The surface this binder covers is mostly helical, strongly charged in places and greasy in others. Acidic side chains line much of it, a few basic ones sit among them, and small nonpolar patches of alanine, valine, leucine and isoleucine lie between. It belongs to an Rrf2 family transcriptional regulator from unclassified Hyphomonas, and the chain shown may be only one domain of that protein. The binder is a nanobody, a single antibody domain that reaches its target mainly through three loops, CDR1, CDR2 and CDR3, with some help from the framework between them. All structures and outcomes here are model predictions; none was measured in an experiment.

Target sequence: MRLTSFTDYGLRMLMRMAAAPDCSLSTAQLSEEFGLSRNHLAKIMQRLVEAGVVTTRRGAGGGARLVTAPQNLKLGDLVEILEDGQALVECFANGGGSCSIIRHCRLRTRLQSAGDAFLADLNQSTLADISLASTKI
Starting binder sequence: QVQLQESGGGLVQAGGSLRLSCAASGITLKEVNAAWYRQTPGKQRERIAIIFSSDIRFYVDSVKGRFTISRDDAKNTMYLQMNSLIPEDTAVYYCNLRNYSSSRREYFWGRGTQVTVSS

Structure prediction before any mutation:
């Protein structure tokens, strides 16, 4: 089971916001802290804003912050959002359309069931539970 | 005992609208993740919209801007408002509940409702 780099950085950004939920973090600050290009950060941020996880504001005092308290955001739900509902069946992300051919549909079904169990296990934790207590990030 | 009742499907002309309902009993919708799936013959079910217990909502690209998922906590009912329907939206639509609570992991499916979009 492997998460995409998009989800990895998305989770890191969310953990950073959860460490300071009352503060807006600038996109420049996030880009610098994670070593992430502004274009890459923008794509991740767009996904989170569209899902309603993060809100952004422009201007002085602007930036990104969580829409709801970190304890209300279950970890598995966040992974599902960042993976665009396709995260855990990697073979379909790389090749597409072979599910109908033979044993692939049975394998796909088994892998989807395992992926659901993975998300359910992650949902035993919230973003608050994994947020950084450290001053580094 | 958890029961899901879907309604609102039917035949509609392209460009039209439908509103699907999924009434739940035996489980509180506000406390679970709820989703709409659709299935065309010969294909696997596709999740098209989800509303999380946190009220976060997510849509696949093919329905963004056209479909809206919502939940009425007082009626314990989930909805899918489908606007600007196209023939490609023809499918059986299912409601699905996912309870990932620390004490139980449960999935519940509705029986499905047919939506047919004529050109």
């Amino acid at each position: 089971m492997r998460l995409t780099s998009f989800t990895d950085y998305g989770l890191r950004m969310l953990m950073r916001m959860a460490a300071a939920p009352d503060c807006s973090l600038s996109t420049a600050q996030l880009s610098e802290e994670f070593g992430l290009s502004r274009n890459h950060l923008a794509k991740i941020m767009q996904r989170l804003v569209e899902a309603g996880v993060v809100t952004t504001r422009r201007g002085a005092g602007g930036g990104a912050r969580l829409v709801t308290a970190p304890q209300n955001l279950k970890l598995g739900d966040l992974v599902e959002i960042l993976e665009d509902g396709q995260a855990l069946v990697e073979c379909f992300a790389n090749g597409g359309g072979s599910c109908s051919i033979i044993r692939h549909c049975r394998l796909r079904t088994r892998l989807q069931s395992a992926g659901d169990a993975f998300l359910a296990d992650l949902n035993q934790s919230t973003l608050a539970d994994i947020s950084l207590a450290s001053t580094k990030i | 005992q958890v029961q899901l009742q879907e309604s609102g499907g039917g035949l509609v002309q392209a460009g039209g609208s439908l509103r699907l309902s999924c009434a739940a009993s035996g489980i509180t919708l506000k406390e679970v993740n709820a989703a709409w799936y659709r299935q065309t013959p010969g294909k696997q079910r596709e999740r098209i919209a989800i509303i999380f217990s946190s009220d976060i909502r997510f849509y696949v690209d093919s329905v963004k801007g056209r479909f809206t998922i919502s939940r009425d906590d007082a009626k314990n009912t989930m909805y899918l408002q489908m606007n600007s329907l196209i023939p490609e939206d023809t499918a059986v639509y299912y409601c699905n509940l996912r309870n990932y609570s620390s004490s139980r992991r449960e999935y519940f499916w509705g029986r499905g409702t047919q939506v047919t979009v004529s050109s």

Residues are numbered sequentially along each chain. In the starting model, CDR2 lay over the target's nonpolar patch and its charged rim: the binder's F52 packed against D77 and I81, I56 against A51 and V53, and F58 against R47 and D84. N33 in CDR1 hydrogen-bonded to D77. Two binder arginines, R47 in the framework and R98 in CDR3, formed salt bridges with the target's E80, while framework residues Q44 and K64 reached R108 and E50. Further along CDR3, Y100 packed on L119, A120 and N123, R105 on A120, and Y107 on D116. This design was the first reference, the version against which each trial was compared until a better one replaced it.

Trial 1 made the edit Y107S near the end of CDR3, replacing a large aromatic side chain that rested on the target's D116 with a small polar one. The edit is predicted to leave binding essentially unchanged, and the reference stayed as it was. S107 made no lasting contact with the target, so the tyrosine's contact with D116 probably contributed little.

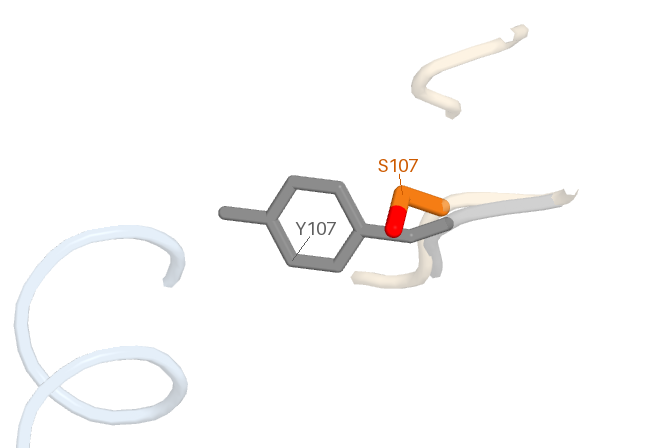
Close-up of Y107S, with the old side chain in gray and the new one in orange; target residues are blue wherever they appear in these views, but none lies close enough to be drawn here. Only one of the repeated predictions is pictured each time, with dashes for its possible hydrogen bonds; a bond that most other predictions lack is treated as absent in the text.

Trial 2 joined two CDR2 edits, I56E/F58W. I56 had covered the target's A51 and V53, and F58 had packed against R47 and D84. Together the edits are predicted to diminish binding greatly, and neither was kept. The model could not place the altered loop with confidence, so there are no new contacts to read. A plausible reason is that E56 brought a negative charge to a nonpolar patch, but the larger aromatic at 58 was not tested apart from it.

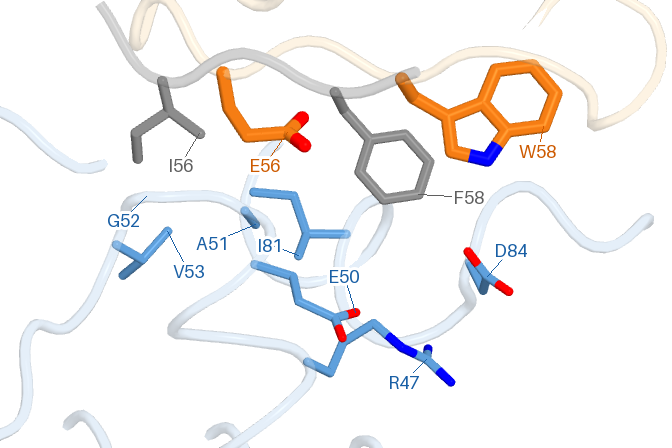
Close-up of I56E/F58W, with the target's A51, V53, R47 and D84 among the residues drawn.

Trial 3 returned to CDR2 with F52P/F58Y. The old F52 packed on the target's D77 and I81, and F58 still lay against R47 and D84. Binding is again predicted to be greatly diminished, and the reference was retained. No reliable placement emerged for either new residue. Proline is smaller than phenylalanine and has no aromatic ring, so P52 may have covered I81 poorly; how much F58Y mattered is unknown.

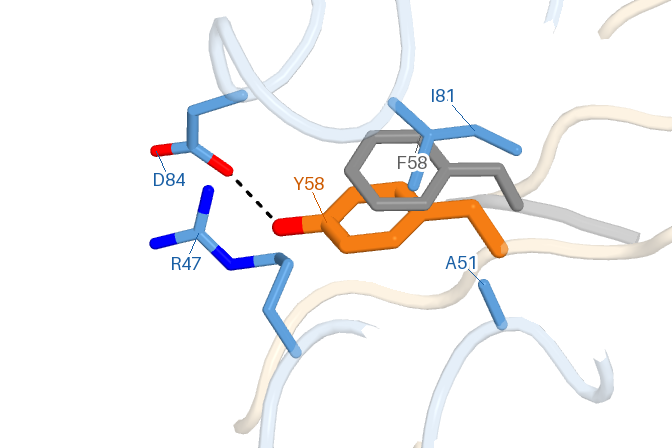
Close-up of F58Y, with the target's R47, A51, I81 and D84 drawn.

Trial 4 tested R57T alone. This CDR2 arginine only grazed the target's E50 and A51, despite its length and positive charge. The edit is predicted to make no real difference to binding, and it was not carried forward. T57 grazed the same two residues. The arginine's charge was evidently not engaged in a firm pairing with E50, which may be why its loss went unnoticed.

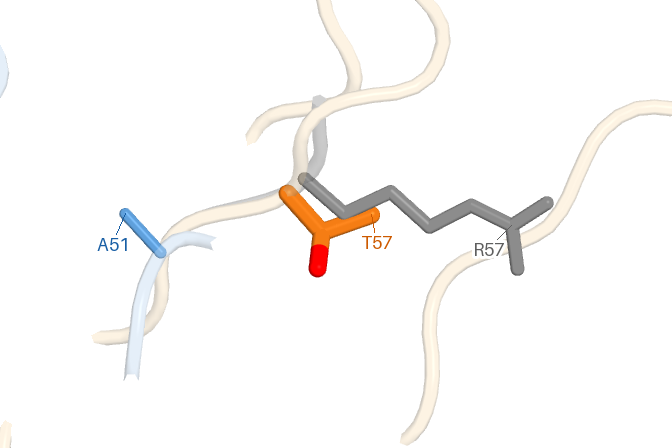
Close-up of R57T beside the target's A51.

Trial 5 combined F52M in CDR2 with R105N in CDR3. F52 covered the target's D77 and I81, while R105 packed on A120. The pair is predicted to diminish binding, though not as severely as the edits of trials 2 and 3, and the reference did not change. The new side chains could not be positioned confidently. Methionine is nonpolar but not aromatic, and asparagine is shorter than arginine and uncharged; either change could have cost something, and the trial does not separate them.

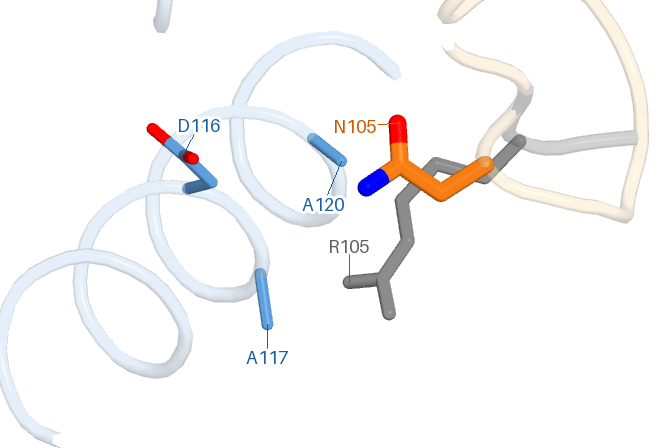
Close-up of R105N, the variant laid onto the earlier design's pose, with the target's D116, A117 and A120 drawn.

Trial 6 changed position 105 by itself, with R105K. The arginine had rested on the target's A120. Binding is predicted to stay about level, and the edit was set aside. K105 packed on D116, A117 and A120. Lysine is also long and positively charged, which probably explains why the swap was tolerated.

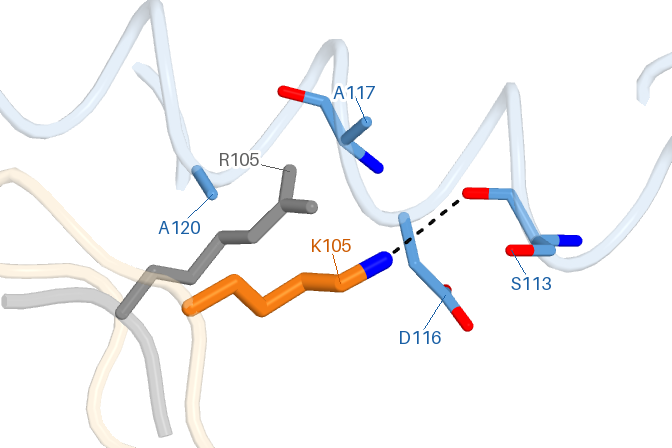
Close-up of R105K, with the target's S113, D116, A117 and A120 drawn.

Trial 7 paired I56P in CDR2 with Y107N in CDR3. I56 covered the target's A51 and V53; Y107 touched D116. The combination is predicted to boost binding, and both edits were carried into a new reference. The whole pose shifted. P56 now packed on V53 alone and N107 held nothing steadily, but R57 gained a backbone-to-backbone hydrogen bond with A51, and Y100 both packed on and hydrogen-bonded to D116. Those gains elsewhere may account for the improvement, though neither edit can be credited separately.

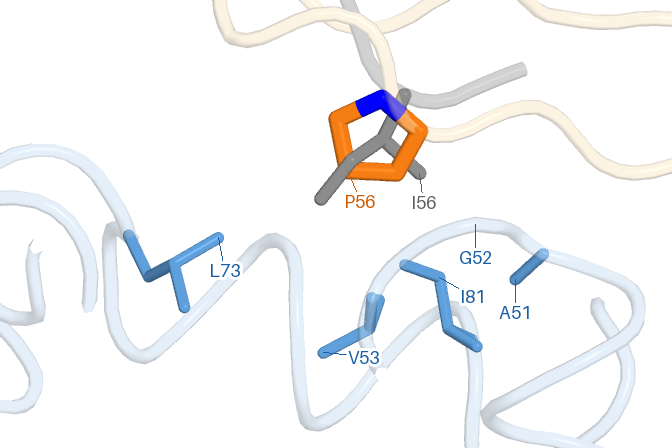
Close-up of I56P, with the target's A51, V53, L73 and I81 among the residues drawn.

Trial 8 made one edit, F58R, in CDR2. In the shifted pose, F58 packed only on the target's D84. The edit is predicted to boost binding by a large margin, and R58 joined the reference. It formed salt bridges with E50 and D84 and packed on A51 and I81, while P56 also came to rest on I81. A positive side chain between two acids is a likely reason for the gain, apparently enough to outweigh the nearby like charge of the target's R47.

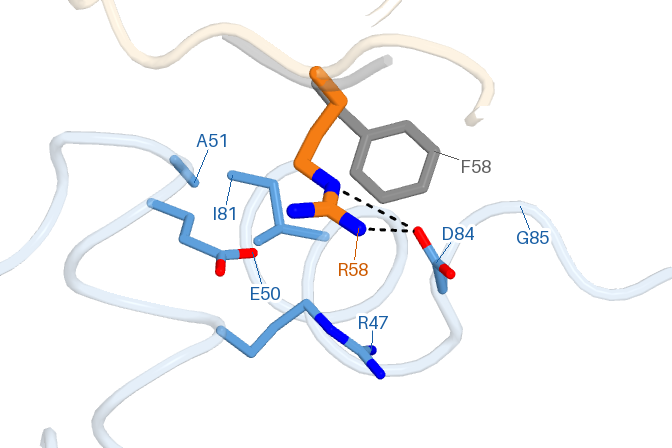
Close-up of F58R, with the target's R47, E50, A51, I81 and D84 among the residues drawn.

Trial 9 introduced two aspartates, P56D in CDR2 and S101D in CDR3. P56 packed on the target's V53 and I81, whereas S101 merely skirted K74. Binding is predicted to fall sharply, and the reference kept its proline and serine. The model found no dependable position for the new residues. A charge at 56 would sit poorly against V53 and I81, a likelier fault than an acid near the basic K74, but the two edits were never separated.

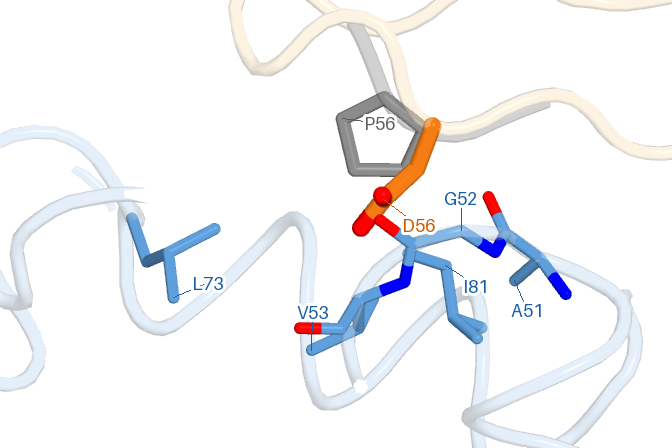
Close-up of P56D, the variant laid onto the earlier design's pose, with the target's A51, V53, L73 and I81 among the residues drawn.

Trial 10 applied N33D in CDR1 and R98Q in CDR3. N33 hydrogen-bonded to the target's D77, and R98 formed a salt bridge with E80. The two edits are predicted to diminish binding greatly, so both original residues stayed. The resulting interface was not modelled confidently. D33 would place a negative charge near D77, and Q98 has no charge to offer E80; both changes run against this acidic surface, though their shares in the loss are unknown.

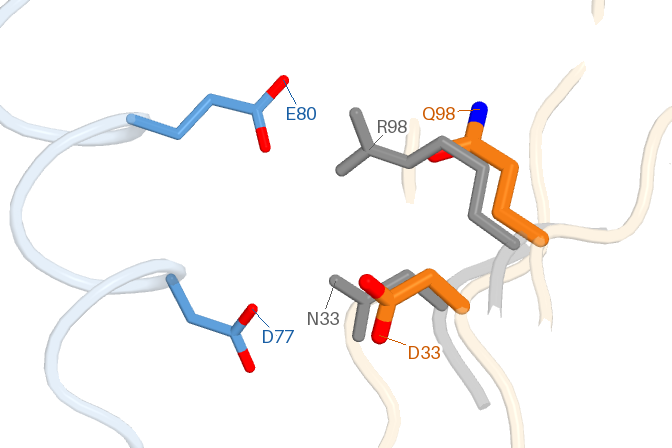
Close-up of N33D/R98Q, with the target's D77 and E80 drawn.

Trial 11 took up R98N/R105K, both in CDR3. R98 was still paired with the target's E80, and R105 now packed on D116, A117 and A120. Together they are predicted to diminish binding, and neither was adopted. N98 made no steady contact, while K105 packed on D116 and formed a salt bridge with it. Losing the charge pairing with E80 is the likelier cause, since R105K alone had been neutral in the starting design, but that earlier test was in a different pose.

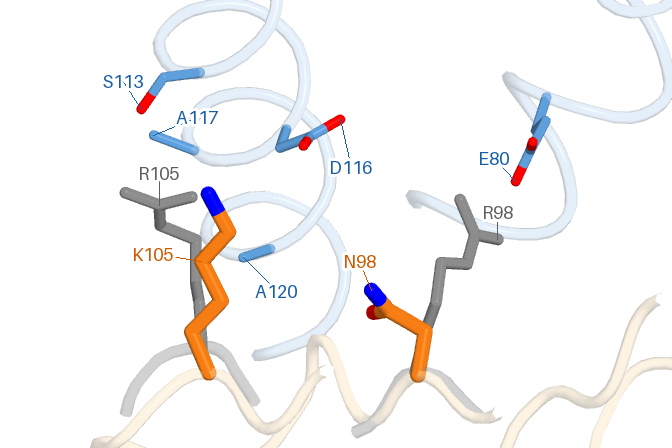
Close-up of R98N/R105K, with the target's E80, D116, A117 and A120 among the residues drawn.

Trial 12 repeated R57T in the improved reference, where R57 shared a backbone-to-backbone hydrogen bond with the target's A51. Binding is predicted to be much the same, and R57 remained. T57 kept that bond, although S54 lost its hydrogen bond to the backbone of N72. Because the contact at 57 runs through the backbone, the side chain there probably matters little.

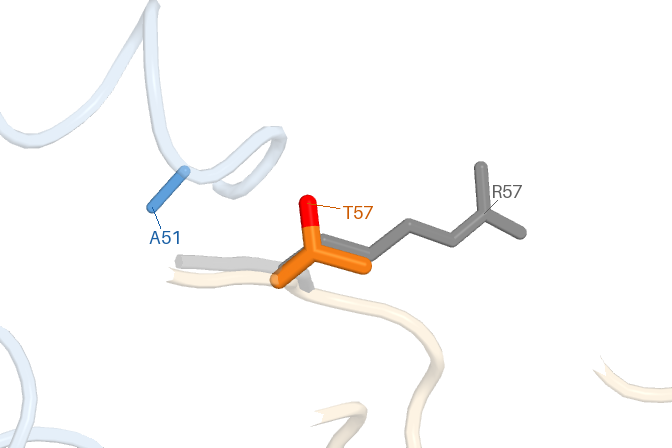
Close-up of R57T beside the target's A51 in the newer reference.

Trial 13 rewrote four CDR2 positions at once: F52P/S54R/P56Q/R58P. F52 packed on the target's D77, E80 and I81; S54 hydrogen-bonded to the backbone of N72; P56 covered V53 and I81; and R58 held its salt bridges with E50 and D84. The set is predicted to diminish binding greatly, and none of it was kept. No trustworthy arrangement of the new loop was obtained. Removing the charge at 58 and the aromatic ring at 52 are both plausible causes, but the trial cannot rank the four edits.

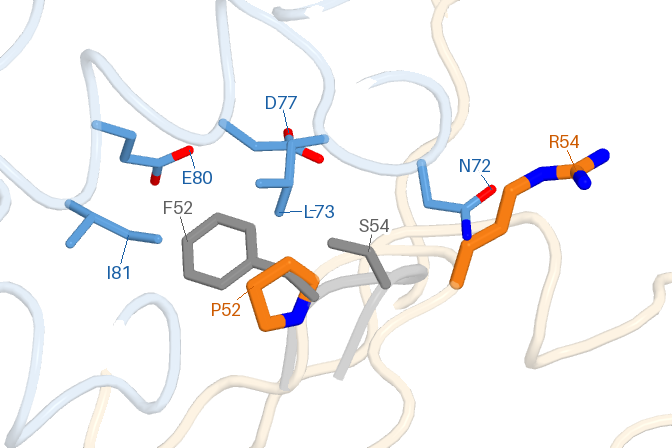
Close-up of F52P/S54R, the variant laid onto the earlier design's pose, with the target's N72, D77, E80 and I81 among the residues drawn.

Trial 14 combined S54A/R57T in CDR2 with S103G/N107D in CDR3. S54 hydrogen-bonded to the backbone of the target's N72, and R57 to A51 through its own backbone; S103 and N107 had no steady partner. The group is predicted to boost binding, and all four edits entered the reference. A54 packed on N72 and made a backbone hydrogen bond to T68, T57 kept its bond to A51, G103 came just within reach of A120 and Q124, and D107 still touched nothing firmly. R105 gained a salt bridge with D116, while Y100 gave up its contacts with D116 and L119. The contacts show gains and losses, so they do not reveal which edit helped.

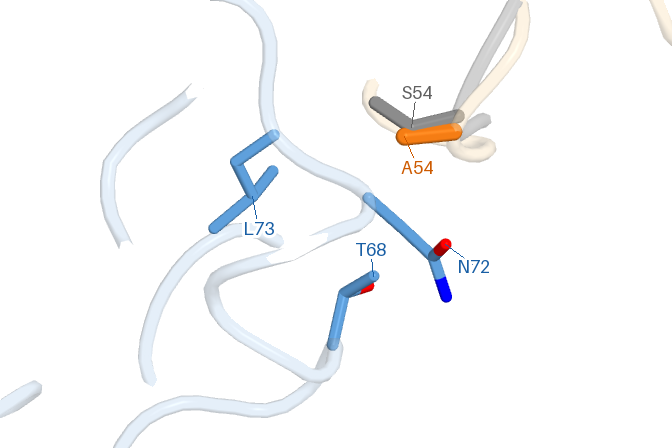
Close-up of S54A, with the target's T68, N72 and L73 drawn.

Trial 15 spread four edits over the three loops: N33T/R58V/R98G/R105L. N33 was bonded to the target's D77, R58 to E50 and D84, R98 to E80, and R105 to D116. Together the edits are predicted to diminish binding greatly, and the reference was unchanged. The model settled on no convincing pose. Three positive charges facing acidic residues vanished at once, which probably explains much of the loss, though not how it divides among them.

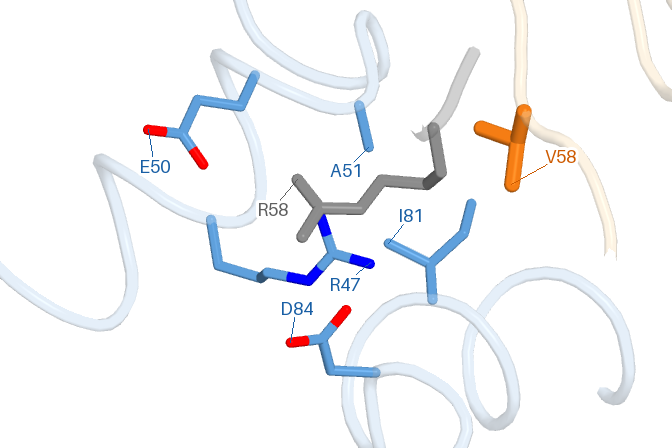
Close-up of R58V, with the target's R47, E50, A51, I81 and D84 drawn.

The best design was therefore the one from trial 14, which differs from the start by S54A/I56P/R57T/F58R/S103G/Y107D and is predicted to bind far better than it.

Final binder sequence: QVQLQESGGGLVQAGGSLRLSCAASGITLKEVNAAWYRQTPGKQRERIAIIFSADPTRYVDSVKGRFTISRDDAKNTMYLQMNSLIPEDTAVYYCNLRNYSSGRREDFWGRGTQVTVSS

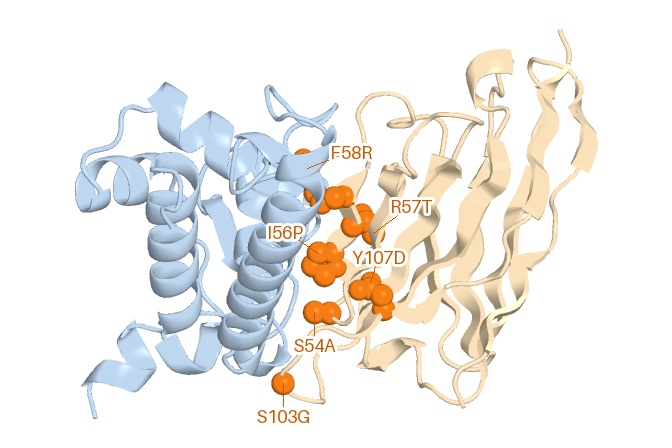
The whole final complex, with the target in pale blue, the binder in pale orange and the side chains that differ from the start shown as orange spheres.

What the predictions favor on this target is positive charge set against its acids, with compact nonpolar or aromatic cover between. The clearest lesson is at binder position 58, where arginine alone brought a large predicted gain by reaching the target's E50 and D84. Binder R98, paired with E80, should also stay basic: glutamine, asparagine and glycine all appeared in losing combinations, though never alone. Framework R47 shares E80 and was never varied. Position 105 accepted lysine as readily as arginine when tested singly, so a long, basic side chain near D116 seems to be what counts.

F52 is best left aromatic, since proline and methionine appeared only in weaker sets, and N33, facing D77, is best left alone, with an added acid there a particular risk. At 56, proline suited the patch around V53 and I81 in a winning pair, while glutamate, aspartate and glutamine all came in failing groups. Position 57 tolerates threonine, position 107 seems to need no particular contact, and alanine at 54 and glycine at 103 are acceptable within the final combination, their separate effects unknown. Above all, avoid placing acids against the nonpolar patch or beside D77, and avoid stripping away the arginines that answer E50, E80 and D84.